# Reshaping a minibinder for ADP-ribose pyrophosphatase

A loop phenylalanine in our target, ADP-ribose pyrophosphatase from Bacilli, lies against the second helix of a 91-residue minibinder, while other target loops meet the first helix. All structures and changes in binding described here are predictions, not measurements.

Target: MANYIREIRSKVGHMPIFLNAVAGAVVNEQGQLLLQKRTDAGNWSLPGGMMEYGETFVETLQREMKEDAGLLVEPVKALHTFDQGFTTYPNGDQAQIICRFYLVKPVGGSLAEADPKETLALQYFDFDQLPPLFNQQSRDMISFVQAYLQAH

Starting binder: MTKEEELKKLKKEFVENSQFRTKNYKEQLEGVFKDPEFSEEQKKEIKESAIKQLFYQLDWFREMLEKYKNVKGFEEILEALDYFYKRVKSI

Here is the predicted structure of the unmutated complex.
Amino acid sequence: MANYIREIRSKVGHMPIFLNAVAGAVVNEQGQLLLQKRTDAGNWSLPGGMMEYGETFVETLQREMKEDAGLLVEPVKALHTFDQGFTTYPNGDQAQIICRFYLVKPVGGSLAEADPKETLALQYFDFDQLPPLFNQQSRDMISFVQAYLQAH
Amino acid sequence: MTKEEELKKLKKEFVENSQFRTKNYKEQLEGVFKDPEFSEEQKKEIKESAIKQLFYQLDWFREMLEKYKNVKGFEEILEALDYFYKRVKSI
């Protein structure tokens, strides 16, 4: 099924639905965080996206990291699951997004392989020089990965 | 890179991103306001939510700018920031 969200919206319209998502933190040897500049928002964000029907969280993670960042990844640690992602989109769609946030390790691929339909740019940033991200959940993600790195 | 060079790059990206995101949200809201399936109360709530989402990023950028307070170009980027606050308020 190529797009579960489009299918469910065609049947239920704008009513609130649950969606499952992942996001992945890639930290390089210099301690810098990989961010993606998305085509749909124009802002920097952590790579990630929505689960398709039939996937596990890890399968979603690996698919989205390849699409968004061009990277083949393995999960290192599930850092947090966010379950209060209440979103009203500007088109009127409503969702409660359950997002599982992973620290990941690249094991192949390259940033040049990112799908240009998803990604305008990819860049590693120092944690003290991050560009604005789009919401509080993204700030919390930064805090979770920083806490993990400081402890390990 | 100097702090002045960092701020110039940040301003350019901020302006481009804010123009893109505000335009995208405004276009989607126009679709909502033309759709008879939405009640007037729903249109108001969707618009208020979109405005809050746009303000959140402007607020984060304002917060990030604190470390550039004494850098040349700081006033110009504050003017750009205030411009976008006004644009978002006028949606």

Each design makes substitutions in the current lead, the best binder so far.

## Design 1: N17->D + W60->S + F61->Q

Binder N17 hydrogen-bonds to target K37. W60 rests on target P132, L133 and R139, and F61 also meets that proline. Predicted affinity improves, making this the current lead. Binder D17 forms a salt bridge with target K37, and S60 hydrogen-bonds to target R139. These polar pairings may outweigh the lost aromatic packing.

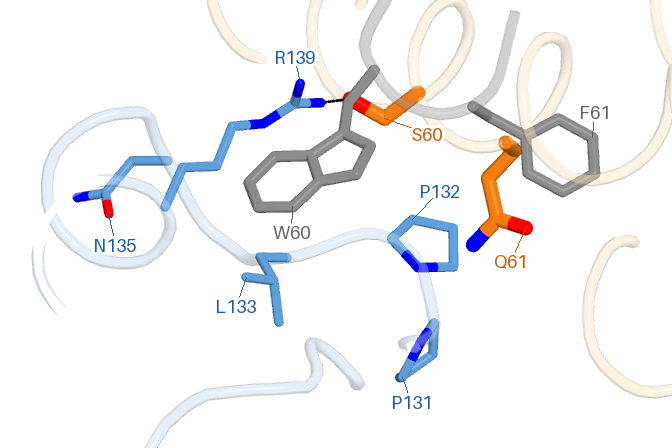
W60->S + F61->Q, with old side chains gray, new ones orange, and target residues including P132 and R139 blue. The close-ups each come from a single predicted structure, whose polar contacts are dashed; a bond that most other predictions lack is treated as absent in the text.

## Design 2: Y25->H + D35->Q

Binder Y25 lies against target P90, and D35 grazes target H14. These substitutions severely compromise predicted affinity, and no reliable binding arrangement emerges. Histidine may cover the proline less well than tyrosine does.

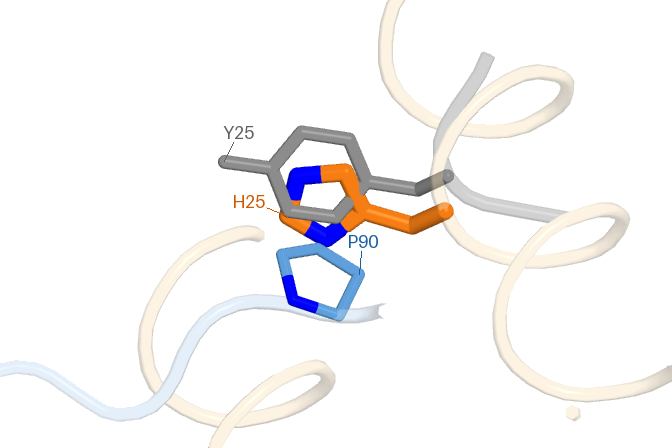
Y25->H beside target P90.

## Design 3: S60->R + K67->Q

Binder S60 hydrogen-bonds to target R139, while K67 brushes target D128. Swap in this pair and the binder is predicted to end up weaker. R60 brings a positive charge close to target R139, so repulsion is a likely cause.

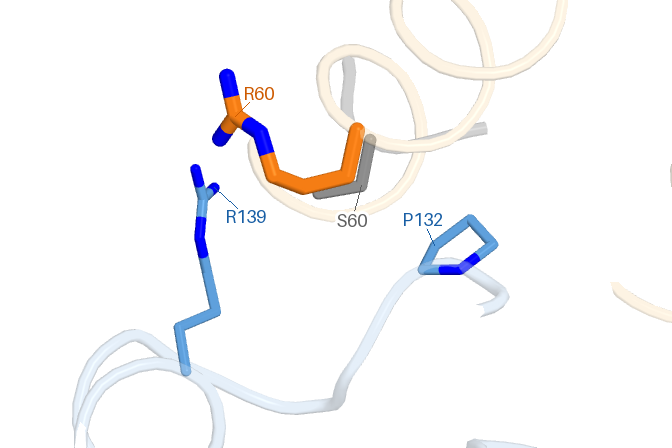
S60->R near target P132 and R139.

## Design 4: S18->G + Y56->F

Binder S18 has no lasting target contact. Y56 touches target N135 and hydrogen-bonds to target R139 and the Q136 backbone. The substitutions enhance predicted affinity and are carried forward. F56 nestles against target F134, N135, Q136 and R139, and binder F14 gains contact with target P132. Losing the hydroxyl may let the ring settle better, though G18 could contribute indirectly.

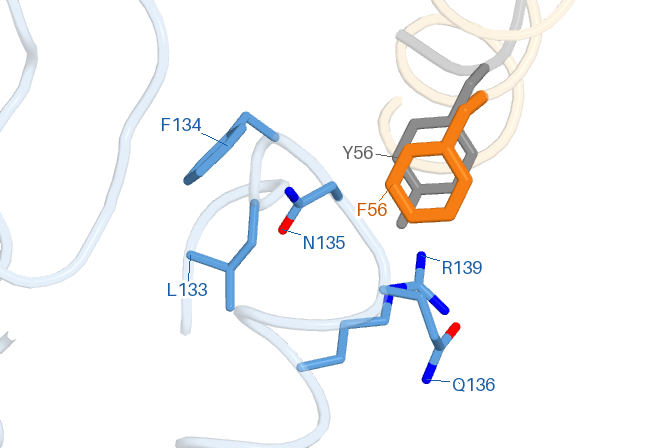
Y56->F among target F134, N135, Q136 and R139.

## Design 5: I46->M + K67->E

Binder I46 sits against target P90 and G92, and K67 skims target Q129. The new complex is predicted to be much looser than the current lead's, and its geometry is uncertain. Either losing isoleucine's branched shape or reversing the charge could be responsible.

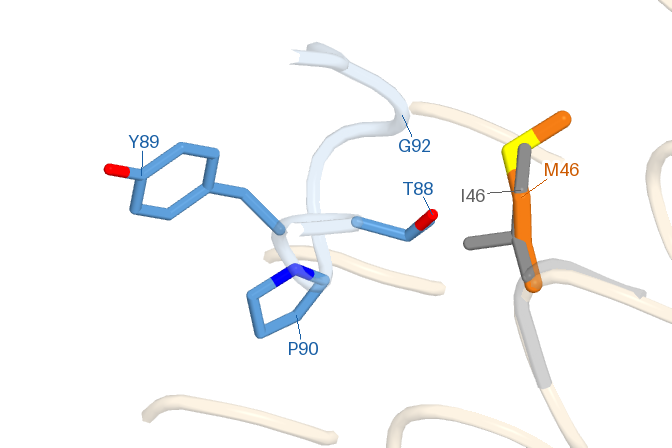
I46->M overlaid on the earlier pose, near target P90 and G92.

## Design 6: E37->S + M64->N

Binder E37 has no stable target partner, whereas M64 spans target P131 and P132. The computed outcome is looser binding. N64 reaches only the second proline, and binder E13 and F14 lose contacts. A short polar amide probably suits these nonpolar rings less than methionine does.

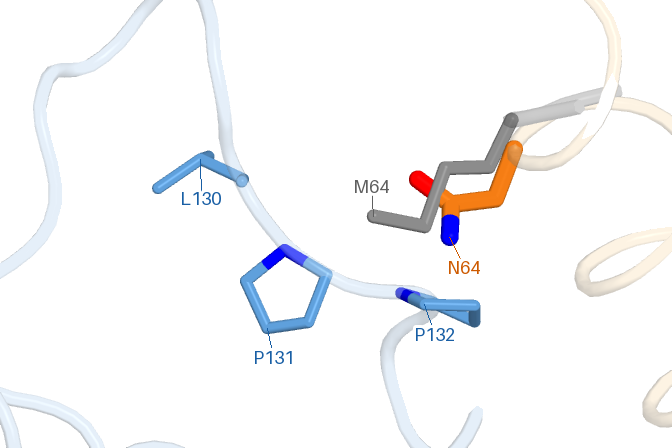
M64->N beside target P131 and P132.

## Design 7: Q61->Y + K89->R

Binder Q61 touches target P132, while K89, in the third helix, makes no lasting contact. Predicted affinity is reduced. Y61 still meets the proline, but binder F14 no longer does, and binder E13 loses its bonds to target K37 and W44. The larger ring may nudge the first helix away.

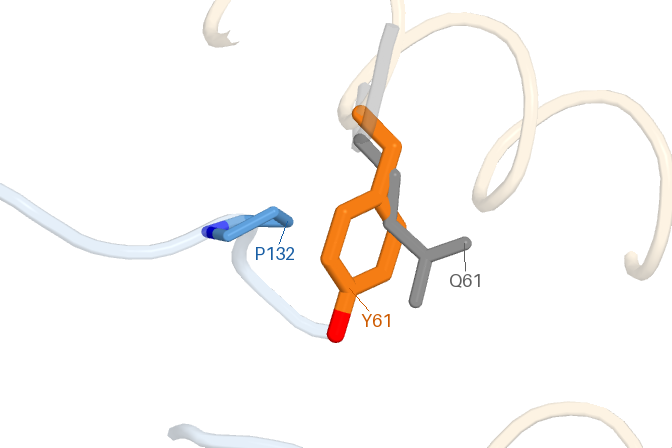
Q61->Y beside target P132.

## Design 8: F14->L + D17->E

Binder F14 leans on target P132, and D17 pairs with target K37. Introduced together, the substitutions lower the expected affinity. E17 keeps the salt bridge, but L14 loses the proline. Preserving charge is apparently not enough when the side chains change in reach.

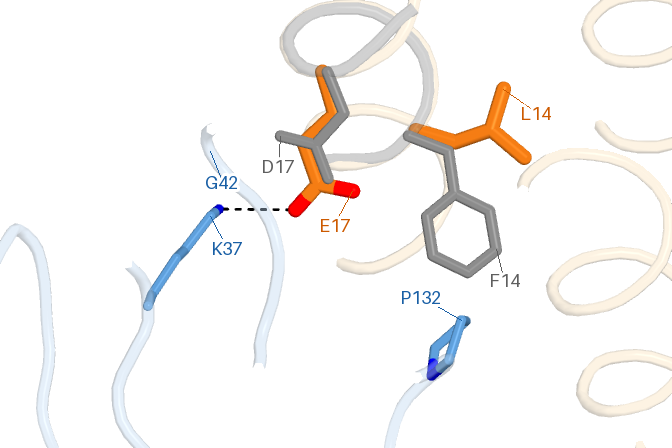
F14->L + D17->E with target K37, G42 and P132.

## Design 9: F14->Y + Y25->V

Binder F14 and Y25 cover target P132 and P90, respectively. Make these swaps and the modelled binder is weaker. Both proline contacts survive, but binder R21 loses hydrogen bonds to target G42 and N43. The contacts do not reveal which substitution is responsible.

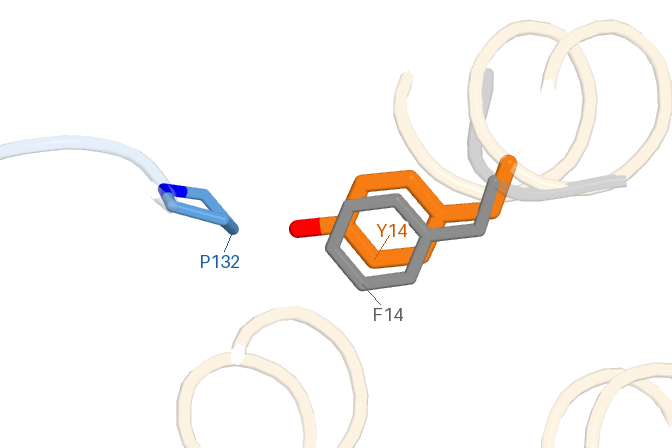
F14->Y beside target P132.

## Design 10: F20->K + K67->R

Binder F20 lies on target D40 and A41, while K67 only just reaches target Q129. The substitutions enhance predicted affinity, and this design becomes the current lead. R67 rests along target Q129 and hydrogen-bonds to the neighboring L130 backbone, plausibly helped by arginine's reach. K20 retains contact with target A41, and its charge may suit the nearby aspartate, although no salt bridge appears.

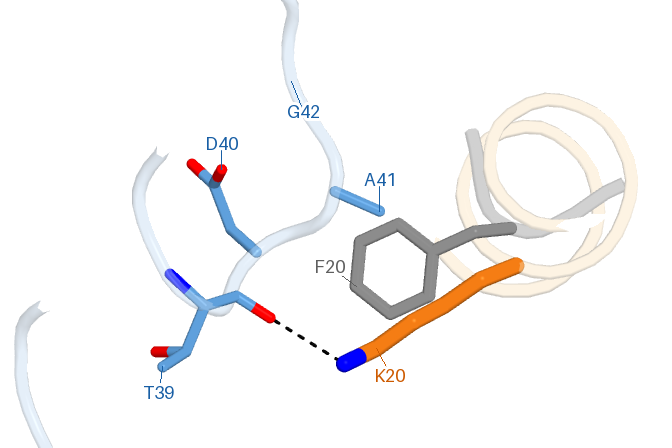
F20->K near target D40 and A41.

## Design 11: Q57->R + M64->V

Binder Q57 hydrogen-bonds with target N43 and touches target F134. M64 covers target P131 and P132. The resulting complex is expected to be far looser, with no dependable placement of the binder. Arginine may crowd the space between two target loops, while valine may fall short of the prolines.

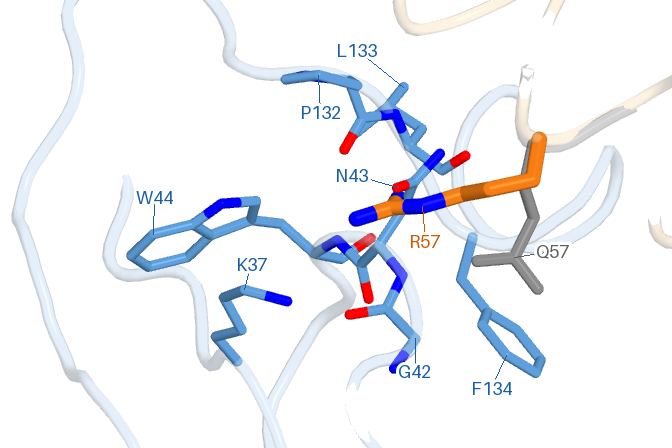
Q57->R overlaid on the earlier pose, near target N43 and F134.

## Design 12: R21->I + Y25->K + A50->R

Binder R21 hydrogen-bonds to target A41 and N43. Y25 rests on target P90, which A50 grazes. The prediction is much looser binding. The binder adopts a different pose, with both K25 and R50 against target A112. Removing two anchoring side chains probably undermines the original arrangement.

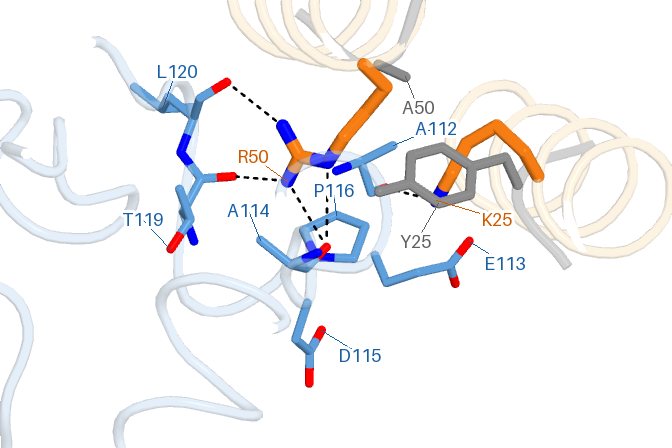
Y25->K + A50->R near target A112, A114 and T119, with the old binder overlaid on the new pose.

## Design 13: Q53->D + F56->Y + Q57->R

Binder Q53 hydrogen-bonds to the backbone of target F134, a residue that F56 and Q57 also touch. Predicted affinity falls sharply. D53 disengages, Y56 trades packing for hydrogen bonds, and R57 bonds to target A41 in place of N43. Binder D17 also loses its salt bridge, suggesting that the disturbance spreads to the first helix.

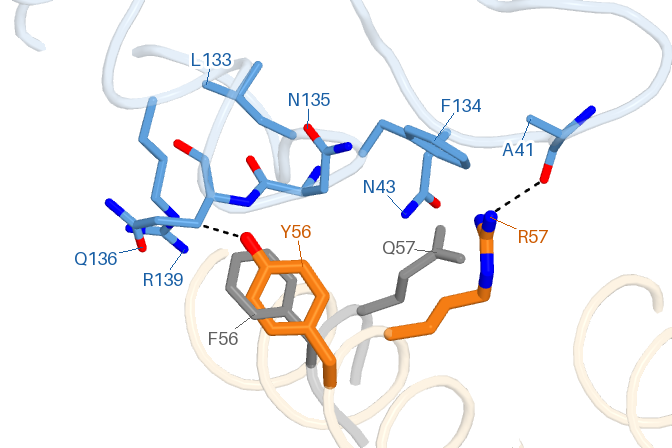
F56->Y + Q57->R with target A41, N43, N135 and R139.

## Design 14: F56->Y + Q57->R + M64->V

Binder F56 and Q57 share target F134, and M64 meets target P131 and P132. Together, the substitutions greatly compromise computed affinity. No trustworthy pose is available to explain why, but R57, shared with designs 11 and 13, is a suspect.

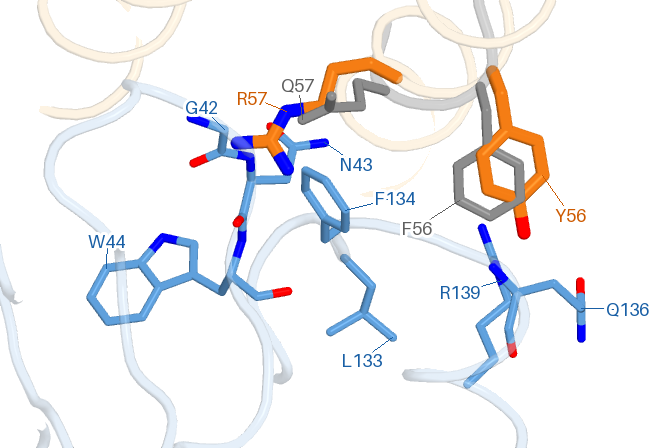
F56->Y + Q57->R overlaid on the earlier pose, near target N43, F134 and R139.

## Design 15: Q28->N + I46->L

Binder Q28 touches target P90 and hydrogen-bonds to the adjacent N91 backbone, while I46 contacts the same loop. With these swaps the binder is predicted to be far weaker, and its position is unresolved. Both changes are conservative, so this loop may demand a precise length and shape.

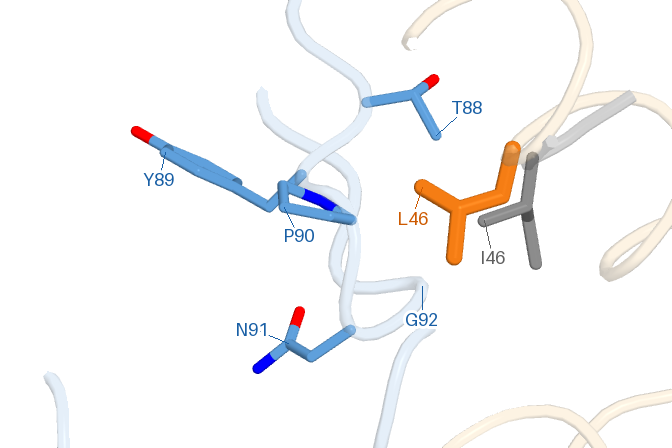
I46->L overlaid on the earlier pose, near target P90, N91 and G92.

## Design 16: D17->N + Q57->I + Q61->E

Binder D17, Q57 and Q61 engage target K37, N43 and P132, respectively. The substitutions greatly reduce predicted affinity. E61 stays on the proline, but neutral N17 cannot form the salt bridge, and I57 touches only target F134. The lost polar links offer a likely explanation.

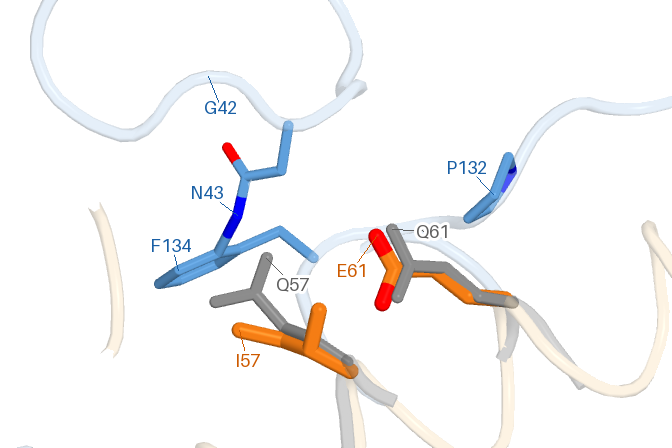
Q57->I + Q61->E with target N43, P132 and F134.

## Design 17: D17->Y + F56->Y + Q57->R

Binder D17 pairs with target K37, while F56 and Q57 adjoin target F134. The complex is predicted to be much looser than the current lead's and cannot be modelled with confidence. Losing the negative charge may compound the effect of extra bulk at all three positions.

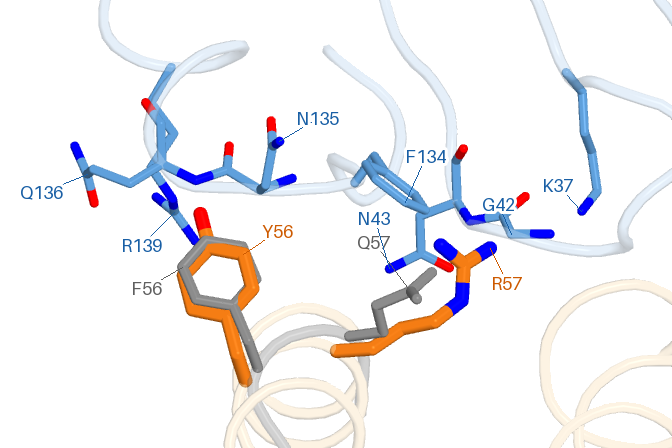
F56->Y + Q57->R overlaid on the earlier pose, near target K37, N43 and F134.

## Design 18: K20->L + R21->Q + N24->V

Binder K20 touches target A41, R21 hydrogen-bonds to target A41 and N43, and N24 has no regular target partner. The computed result is far looser binding. L20 and V24 make no lasting contacts, Q21 merely brushes the loop, and binder Q57 loses part of its hold on target N43. Glutamine is probably too short to replace arginine here.

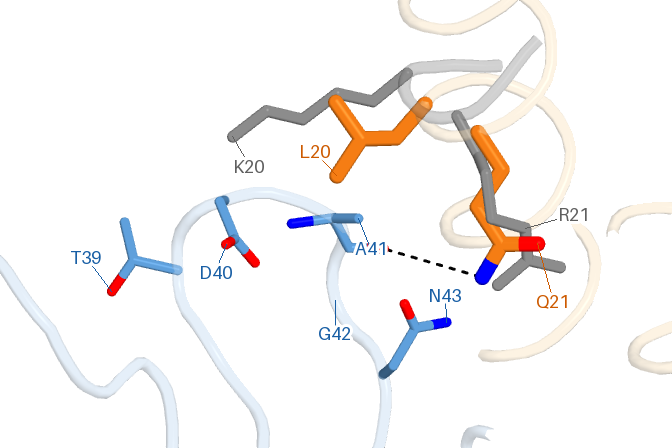
K20->L + R21->Q near target A41, G42 and N43.

## What this target wants from a binder

Design 10 is the best overall, with predicted binding far better than the starting binder's. It carries N17->D + S18->G + F20->K + Y56->F + W60->S + F61->Q + K67->R.

Final binder: MTKEEELKKLKKEFVEDGQKRTKNYKEQLEGVFKDPEFSEEQKKEIKESAIKQLFFQLDSQREMLERYKNVKGFEEILEALDYFYKRVKSI

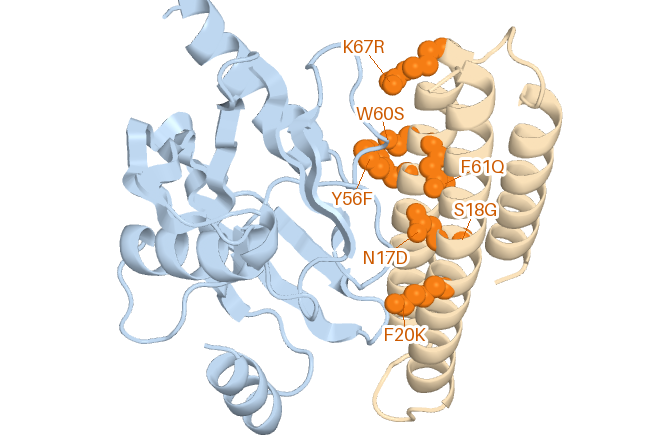
The final complex, with the target pale blue, the binder pale orange and side chains that differ from the start as orange spheres.

The predictions favor polar partners around target K37, A41 and N43: an aspartate at binder position 17, an arginine at 21 and a glutamine at 57. Around target P90 they favor close packing, supplied by the binder's aromatic Y25, long amide Q28 and branched I46.

Along the target stretch from Q129 to R139, they favor a mixture. Binder F14, F56 and M64 provide nonpolar surface, S60 and Q61 meet the proline loop without aromatic bulk, and R67 reaches its backbone. Binder E63 pairs with target R139.

The predictions disfavor positive charge beside target R139, arginine or isoleucine at binder position 57, and shorter side chains at binder positions 21, 25 and 64. Because every design combines substitutions, these preferences for individual positions remain inferences.